The target is a pyridine nucleotide-disulfide oxidoreductase from Eubacteriales, or possibly one domain of that protein.

Target sequence: MIDQNGISQESPLLDEKTRETIRGVFQKLGRDVTLKAALDVKEPKSAEMASFLKGIAALGARVHLELYGADEAAAQLKEFMDIKRLPVTGLFTGGTFTGAAFHGVPGGKEINSFVLGIYNAAGPGQELSKGAVKKIGKIRRPVHLKICVSLACHHCPGVVIACQRIAMLNPAVTAEMYDGGLYPDLVDAYHIERVPALIVNDRDVFLGPRGIEDLAQLCIDAR

The design under study is an 85-residue minibinder.

Starting sequence: MKKLKVYMGQVNLDFSLASVDVKKVKKESIPSEFSIEEFIEFIENGEVLEIYEAFDEDDEENEKLLILLKMNGREWLLIVKPVEE

Folding the sequences together gives this model.
Amino acid sequence: MIDQNGISQESPLLDEKTRETIRGVFQKLGRDVTLKAALDVKEPKSAEMASFLKGIAALGARVHLELYGADEAAAQLKEFMDIKRLPVTGLFTGGTFTGAAFHGVPGGKEINSFVLGIYNAAGPGQELSKGAVKKIGKIRRPVHLKICVSLACHHCPGVVIACQRIAMLNPAVTAEMYDGGLYPDLVDAYHIERVPALIVNDRDVFLGPRGIEDLAQLCIDAR
Amino acid sequence: MKKLKVYMGQVNLDFSLASVDVKKVKKESIPSEFSIEEFIEFIENGEVLEIYEAFDEDDEENEKLLILLKMNGREWLLIVKPVEE
């Protein structure tokens, strides 16, 4: 693992007001969460991610950080999340993957997705309607969700948070967020013309915001 | 016609199944209903690590099945109970 001692925990994404809000959320955590990040140590975006994550982990005693170089990520993380698009951070509770991962530094609007992802994984979690609970319980087949976002996109966090909440509640579902500005190959491969863009099982693409019941239904109907 | 009520929660497999707090997992999970065929197809998408039969402490007349399932690199406890339907 990468040694954290030389890494600054300062990040321009974490001003004092943001830190205070996050501390308040992290006081509500009921179990430990580990942020496992795969980094390309020579890339500036990975250095940016490392400092951001160290800053996040400093905001709650239940939030832990592990940093992996490429060889260790290939050995230890590849079964959980896409380690080909770095930097990537997966959320782990109790030593196990939650199904939620984030590609690129989750800045801008995606800070909400990251913090609420931790809250949903290790805290009480956001309330769910009875309809959402019923539909999430009906997902029977493996569903892998990629959510392509823009960090400035106001409607993107709702889809990221909902997809990852589904993944945390059903073993068949995994959900990875991608900063589209960082991965133009993903945008080109799926012809993504606007965000949020939901890619289901690397085949079907759905554009625009959707609520958790509709997203759970897409998982039920996935091919 | 037989159906299954299934509660699914993530577990830490650093510990044996005997150390898992089954009541806490059930309380914190969402319930799902499966036909037997649907359930077989569901678990076939993963790797069954262990299976135990146990009595349901909340209903001593009903037996339950405990399954440790690995799916998508994640370890889950499935608490499986028959239901009438």

The site centres on the target's N170–A172 loop. Around it lie helix residues V133, I136, G137 and A167–L169, the R140–P142 loop, and a further loop running from T93 to G99. All structures and binding changes described here are computed predictions, not experimental observations. Each variant is built on, and compared with, the best design so far, called the working design.

## Variant 1: positions 34 and 42

The F34→Y + F42→V variant is predicted to bind the target more weakly and is not kept. Binder F42, on helix 2, rests against target R140 and P171, whereas the shorter valine reaches only R140. On strand 2, Y34 keeps its packing on R140 and adds a hydrogen bond to the target's G137 backbone. Lost coverage of P171 is a plausible cost, but neither edit is isolated.

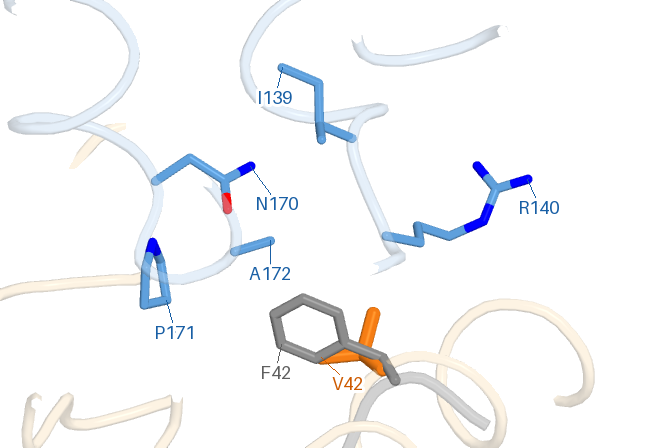
F42→V near target R140 and P171, with the old side chain in gray, the new one in orange and target residues in blue. Here and below, any dashes link polar atoms that lie close in one sampled model; a bond that most other predictions lack is treated as absent in the text.

## Variant 2: position 42

Were the binder to take on F42→D, the expected result would be a large loss of binding. The variant has no reliable pose and is set aside. Aspartate might seem a partner for target R140, but it probably cannot replace an aromatic ring that covers both the arginine and the nonpolar P171.

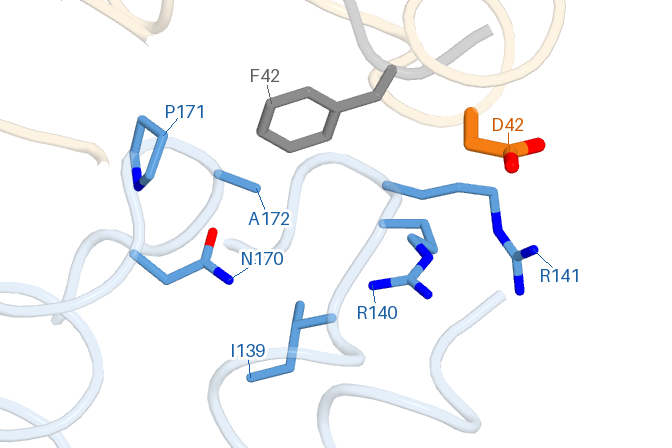
F42→D beside target R140 and P171, with the variant laid onto the earlier design's pose.

## Variant 3: positions 34 and 70

In the modelled complex, F34→Y + K70→R reduces affinity, so the working design stands. Y34 again bonds to the backbone of target G137. On strand 4, R70 does not maintain the lysine's salt bridge to target E79, and binder I30 loses its packing on target I136 and L169. Either loss could outweigh the added hydrogen bond.

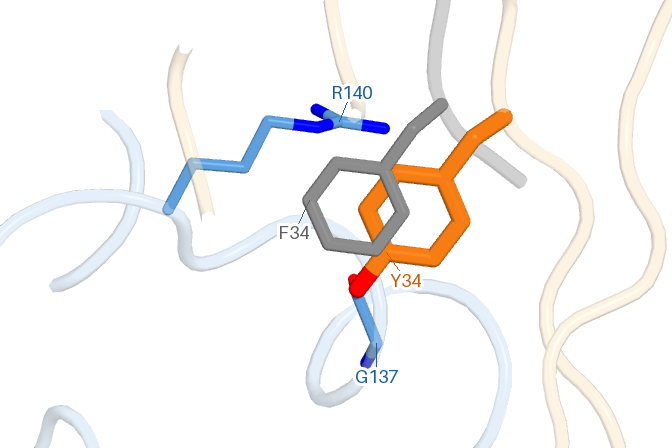
F34→Y beside target G137 and R140.

## Variant 4: position 28

The E28→D variant is predicted to bind about as well as the working design and is not adopted. Binder E28, on helix 1, only grazes target R31, and the shorter aspartate makes no lasting contact. There appears to be little here to lose.

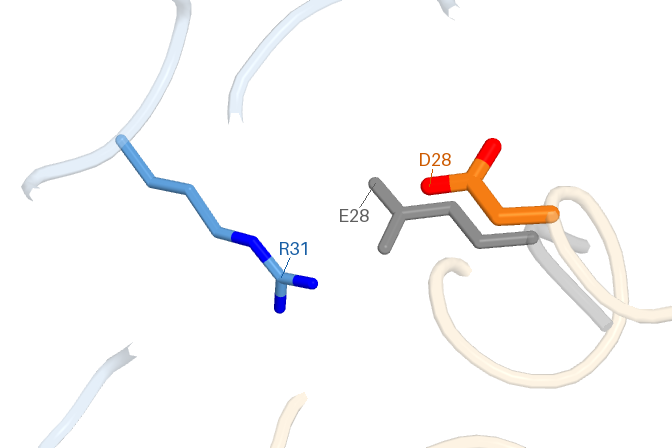
E28→D near target R31.

## Variant 5: positions 45, 72 and 76

With N45→Q + N72→L + W76→Y, the model predicts a large loss of binding, and the edits are dropped. Beforehand, binder N45 touches target P142, N72 hydrogen-bonds to the backbone of P171 and A172, and W76 lies across M168–P171. A leucine side chain cannot form such bonds, which may matter, but without a dependable pose the cause remains open.

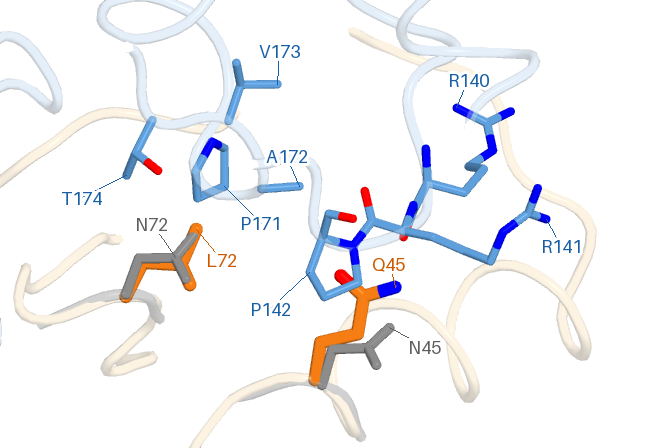
N72→L and N45→Q near target P142, P171 and A172, with the variant laid onto the earlier design's pose.

## Variant 6: position 45

For the binder in complex with the target, N45→Y is computed to enhance affinity, and it enters the working design. The asparagine on helix 2 touches only target P142, while tyrosine packs against both R141 and P142. A broad ring suits a proline and the long side chain of an arginine, so the added coverage probably explains the gain.

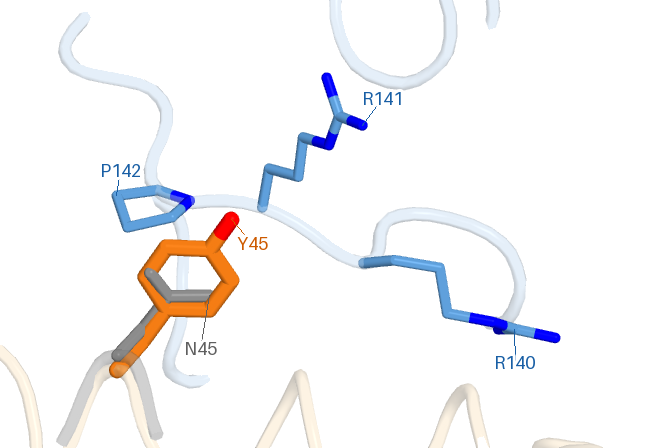
N45→Y beside target R140, R141 and P142.

## Variant 7: positions 32, 74 and 76

All told, S32→G + R74→K + W76→F is predicted to bind more strongly and becomes the working design. On strand 5, binder K74 keeps the arginine's packing on target F97–G99 and P171. It also keeps the hydrogen bonds to the backbone of A167, N170, P171 and V173, losing the one to T98. F76 covers target L169–P171 as the tryptophan did, and G32 gives up the serine's bond to target G137.

Elsewhere, binder P31, L69 and E75 come to rest on target V133, P171 and T96, respectively. The smaller side chains may let the surfaces settle together, though no single edit can be credited.

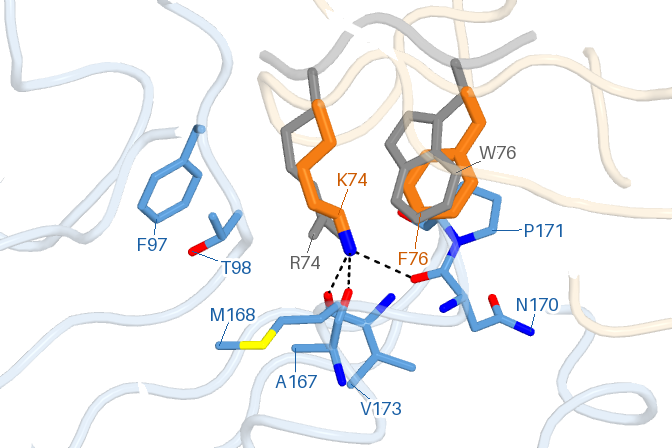
R74→K and W76→F among target F97, T98, A167, N170, P171 and V173.

## Variant 8: positions 12 and 69

Were the binder to take on N12→P + L69→Y, the expected result would be improved binding, and both edits are carried forward. On strand 4, Y69 packs against target P171, as the leucine did. Loop residue 12 leaves target G94 and now brushes R31. Binder Q10 trades its bond to the target's F97 backbone for one to R31, and binder M8 gains contact with target G137. Proline may restrain the loop, or tyrosine may fit P171 better; this variant cannot separate the two.

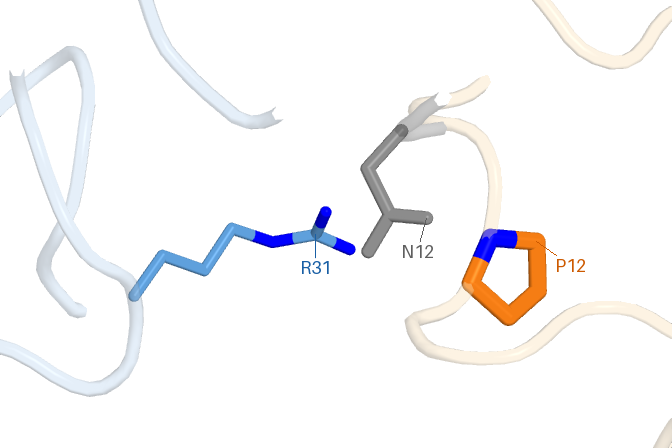
N12→P near target R31, with the earlier binder laid onto the variant's pose.

## Variant 9: position 71

In the modelled complex, M71→L is roughly affinity-neutral and is not retained. Leucine preserves this strand 4 residue's packing on target P171 and A172 but no longer reaches P142. That contact seems dispensable, perhaps because binder Y45 also covers it.

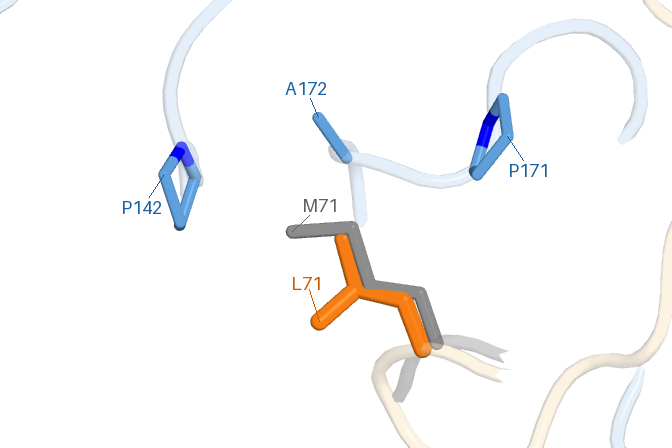
M71→L beside target P142, P171 and A172.

## Variant 10: positions 10, 11 and 73

The Q10→E + V11→Q + G73→Y variant is predicted to bind more weakly and is discarded. All three positions lie in binder loops. E10 forms a salt bridge with target R31, while residue 11 exchanges a backbone bond to R31 for a hydrogen bond to target T96. Y73 reaches target E79 and F80 but loses the glycine's backbone pairing with F97. The new contacts look reasonable and do not readily explain the decline.

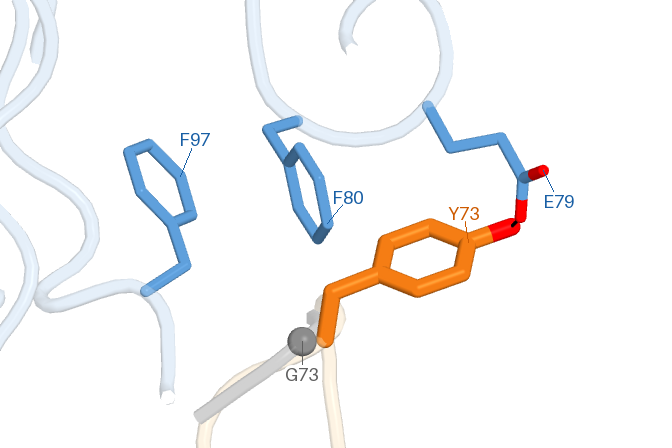
G73→Y near target E79, F80 and F97.

## Variant 11: positions 13, 55 and 75

With L13→K + F55→I + E75→F, the model predicts essentially no change in binding, and the working design stays. Binder residue 13 moves from target R31 to G94 and G95, as binder Q10 and V11 also release R31. F75 packs on target T96 as the glutamate did, and residue 55 has no stable target contact in either form. The loop appears to have two comparable placements.

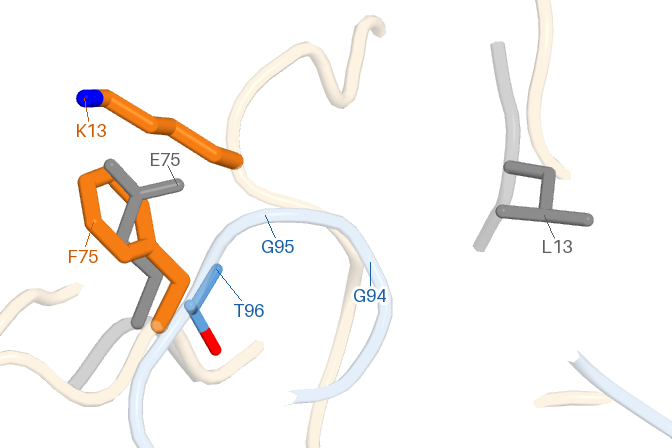
L13→K and E75→F near target G94, G95 and T96, with the earlier binder laid onto the variant's pose.

## Variant 12: positions 13, 33 and 73

For the complex, L13→V + E33→K + G73→Y is computed to be about neutral and is not carried forward. Binder V13 still touches target R31. Residue 33 bonds to target R140 through its own backbone, which probably explains why charge reversal is tolerated. Y73 again trades target F97 for E79 and F80, suggesting that this edit alone does not account for variant 10.

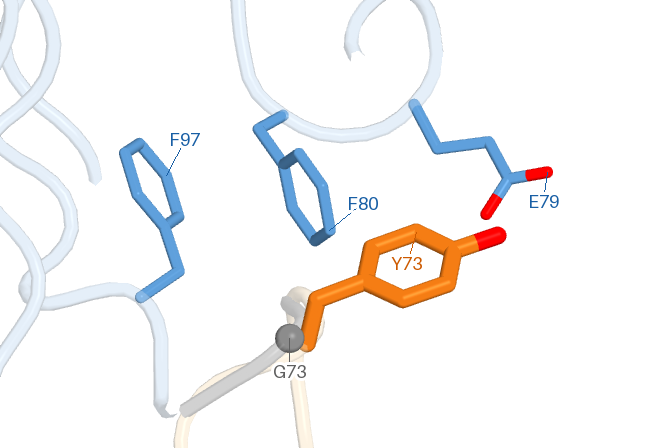
G73→Y alongside target E79, F80 and F97.

## Variant 13: positions 34 and 45

All told, F34→V + Y45→V is predicted to bind more weakly and is passed over. Binder V34 still packs on target R140, but V45 loses R141 and scarcely reaches P142. This agrees with a benefit from the ring at 45, although shrinking residue 34 may contribute.

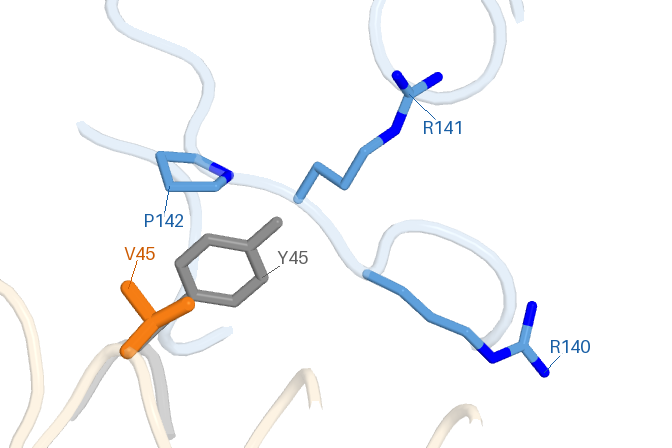
Y45→V beside target R140, R141 and P142.

## Variant 14: positions 10, 42 and 72

Were the binder to take on Q10→Y + F42→G + N72→E, a large loss of binding would be expected. The variant yields no trustworthy pose and is dropped. Binder Q10 had bonded to target R31, F42 had covered R140 and P171, and N72 had bonded to the P171–A172 backbone. Glycine removes the ring, and glutamate cannot donate a side-chain hydrogen bond, so either could be responsible.

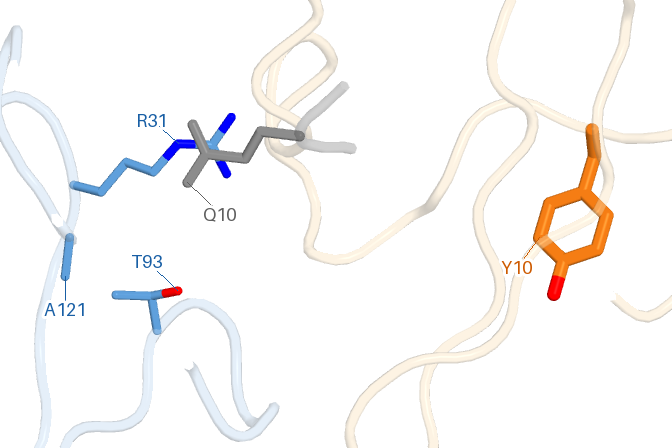
Q10→Y near target R31, T93 and A121, with the variant laid onto the earlier design's pose.

## Variant 15: positions 11, 34 and 45

In the modelled complex, V11→L + F34→Y + Y45→A reduces affinity and is not kept. Binder L11 preserves the backbone bond to target R31, and Y34 stays on R140. A45 touches target P142 but not R141. A smaller residue at 45 again accompanies a decline, though so does tyrosine at 34.

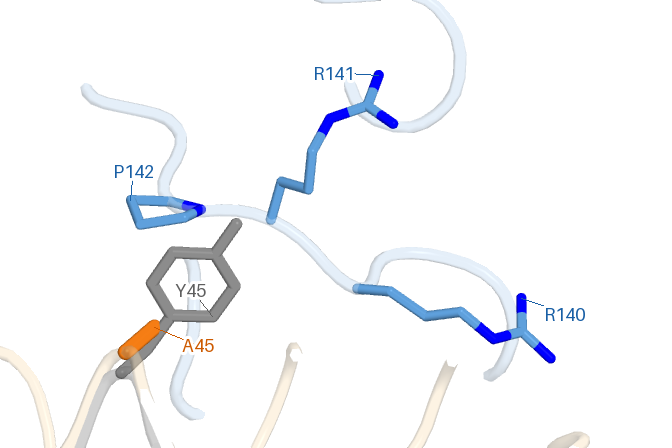
Y45→A beside target R140, R141 and P142.

## Variant 16: positions 10 and 13

The Q10→L + L13→K variant is predicted to bind much as the working design does and does not replace it. Both binder residues leave target R31: L10 packs on T96 and T98, while K13 pairs its backbone with G94 and touches G95. As in variant 11, one set of loop contacts seems to offset another.

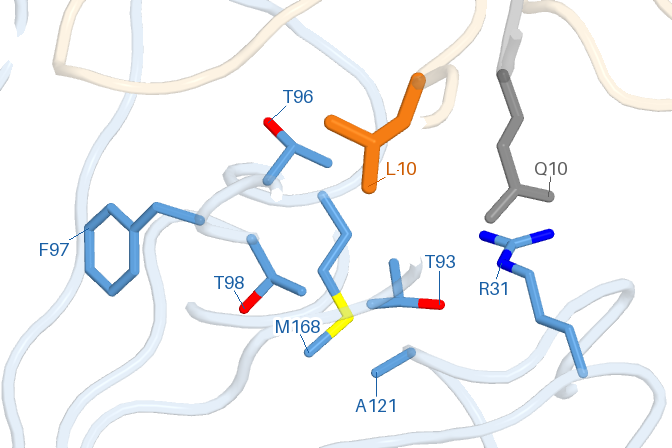
Q10→L near target R31, T96 and T98.

## Variant 17: positions 10, 33 and 75

With Q10→R + E33→M + E75→R, the model predicts no appreciable change in binding, and the edits are left behind. Binder R10 hydrogen-bonds to target T93 and the backbone of A121 and M168, but sits near the like-charged R31, which may cancel the benefit. M33 keeps the backbone bond to target R140, and R75 still packs on T96.

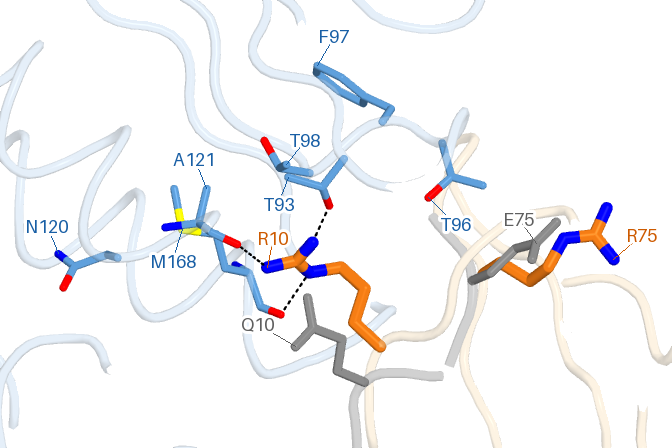
Q10→R and E75→R near target T93, T96, T98, A121 and M168.

## Variant 18: positions 34, 42 and 76

For the complex, F34→W + F42→W + F76→Y is computed to reduce affinity sharply and is not adopted. Both tryptophans keep the phenylalanines' target partners, and W34 adds a bond to the G137 backbone. Binder Y76 bonds to the target's M168 backbone and stays on P171, but loses L169 and N170. Crowding or a poorly placed hydroxyl may be involved; the contacts alone do not explain so large a drop.

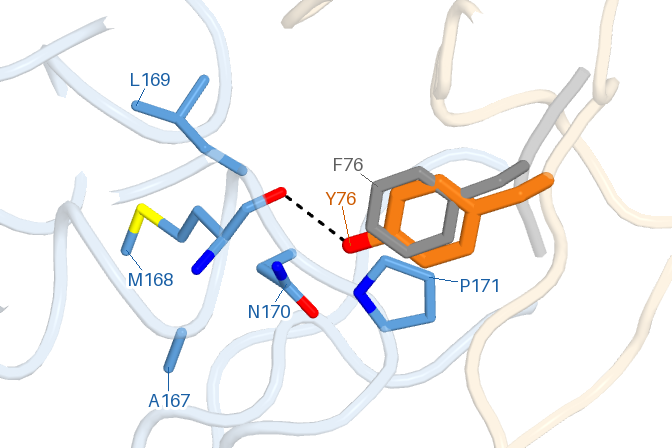
F76→Y beside target A167, M168, L169, N170 and P171.

## The resulting design

The best design overall is variant 8, which carries N12→P + S32→G + N45→Y + L69→Y + R74→K + W76→F. It is predicted to bind far more strongly than the starting design, with a confidently modelled interface.

Final sequence: MKKLKVYMGQVPLDFSLASVDVKKVKKESIPGEFSIEEFIEFIEYGEVLEIYEAFDEDDEENEKLLILYKMNGKEFLLIVKPVEE

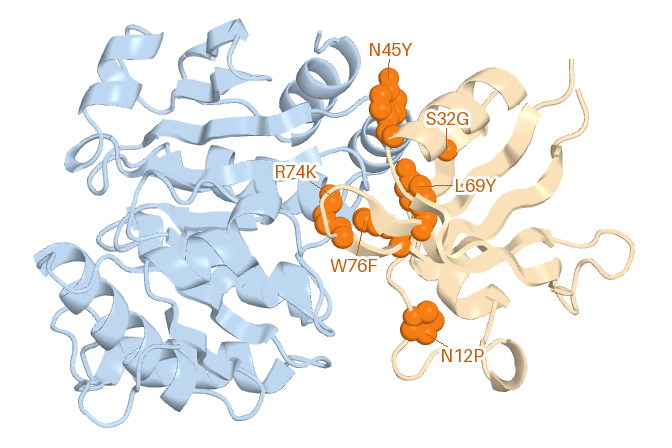
The whole final complex, with the target in pale blue, the binder in pale orange and side chains that differ from the start as orange spheres.

## What the target wants

The predictions favor a nonpolar collar around target P171, formed by binder M8, F42, Y69, M71 and F76, with leucine an acceptable substitute at 71. Alongside it, binder N72 and K74 offer hydrogen-bond donors to the target backbone. They also favor aromatic rings along target R140–P142, supplied by F34, F42 and Y45, and keep binder I30 against the hydrophobic V133, I136 and L169. The evidence is most direct for positions 42 and 45, each of which is edited alone.

Binder positions 10, 13, 28, 33 and 75 appear more permissive. The predictions argue against an acidic residue at 42 and, less directly, against small residues at 42 or 45. Replacing F34 or N72, or placing tyrosine at 76, always accompanies weaker predicted binding, though only in combination with other edits. Added hydrogen bonds and salt bridges are no assurance of a predicted gain, particularly when existing packing is lost.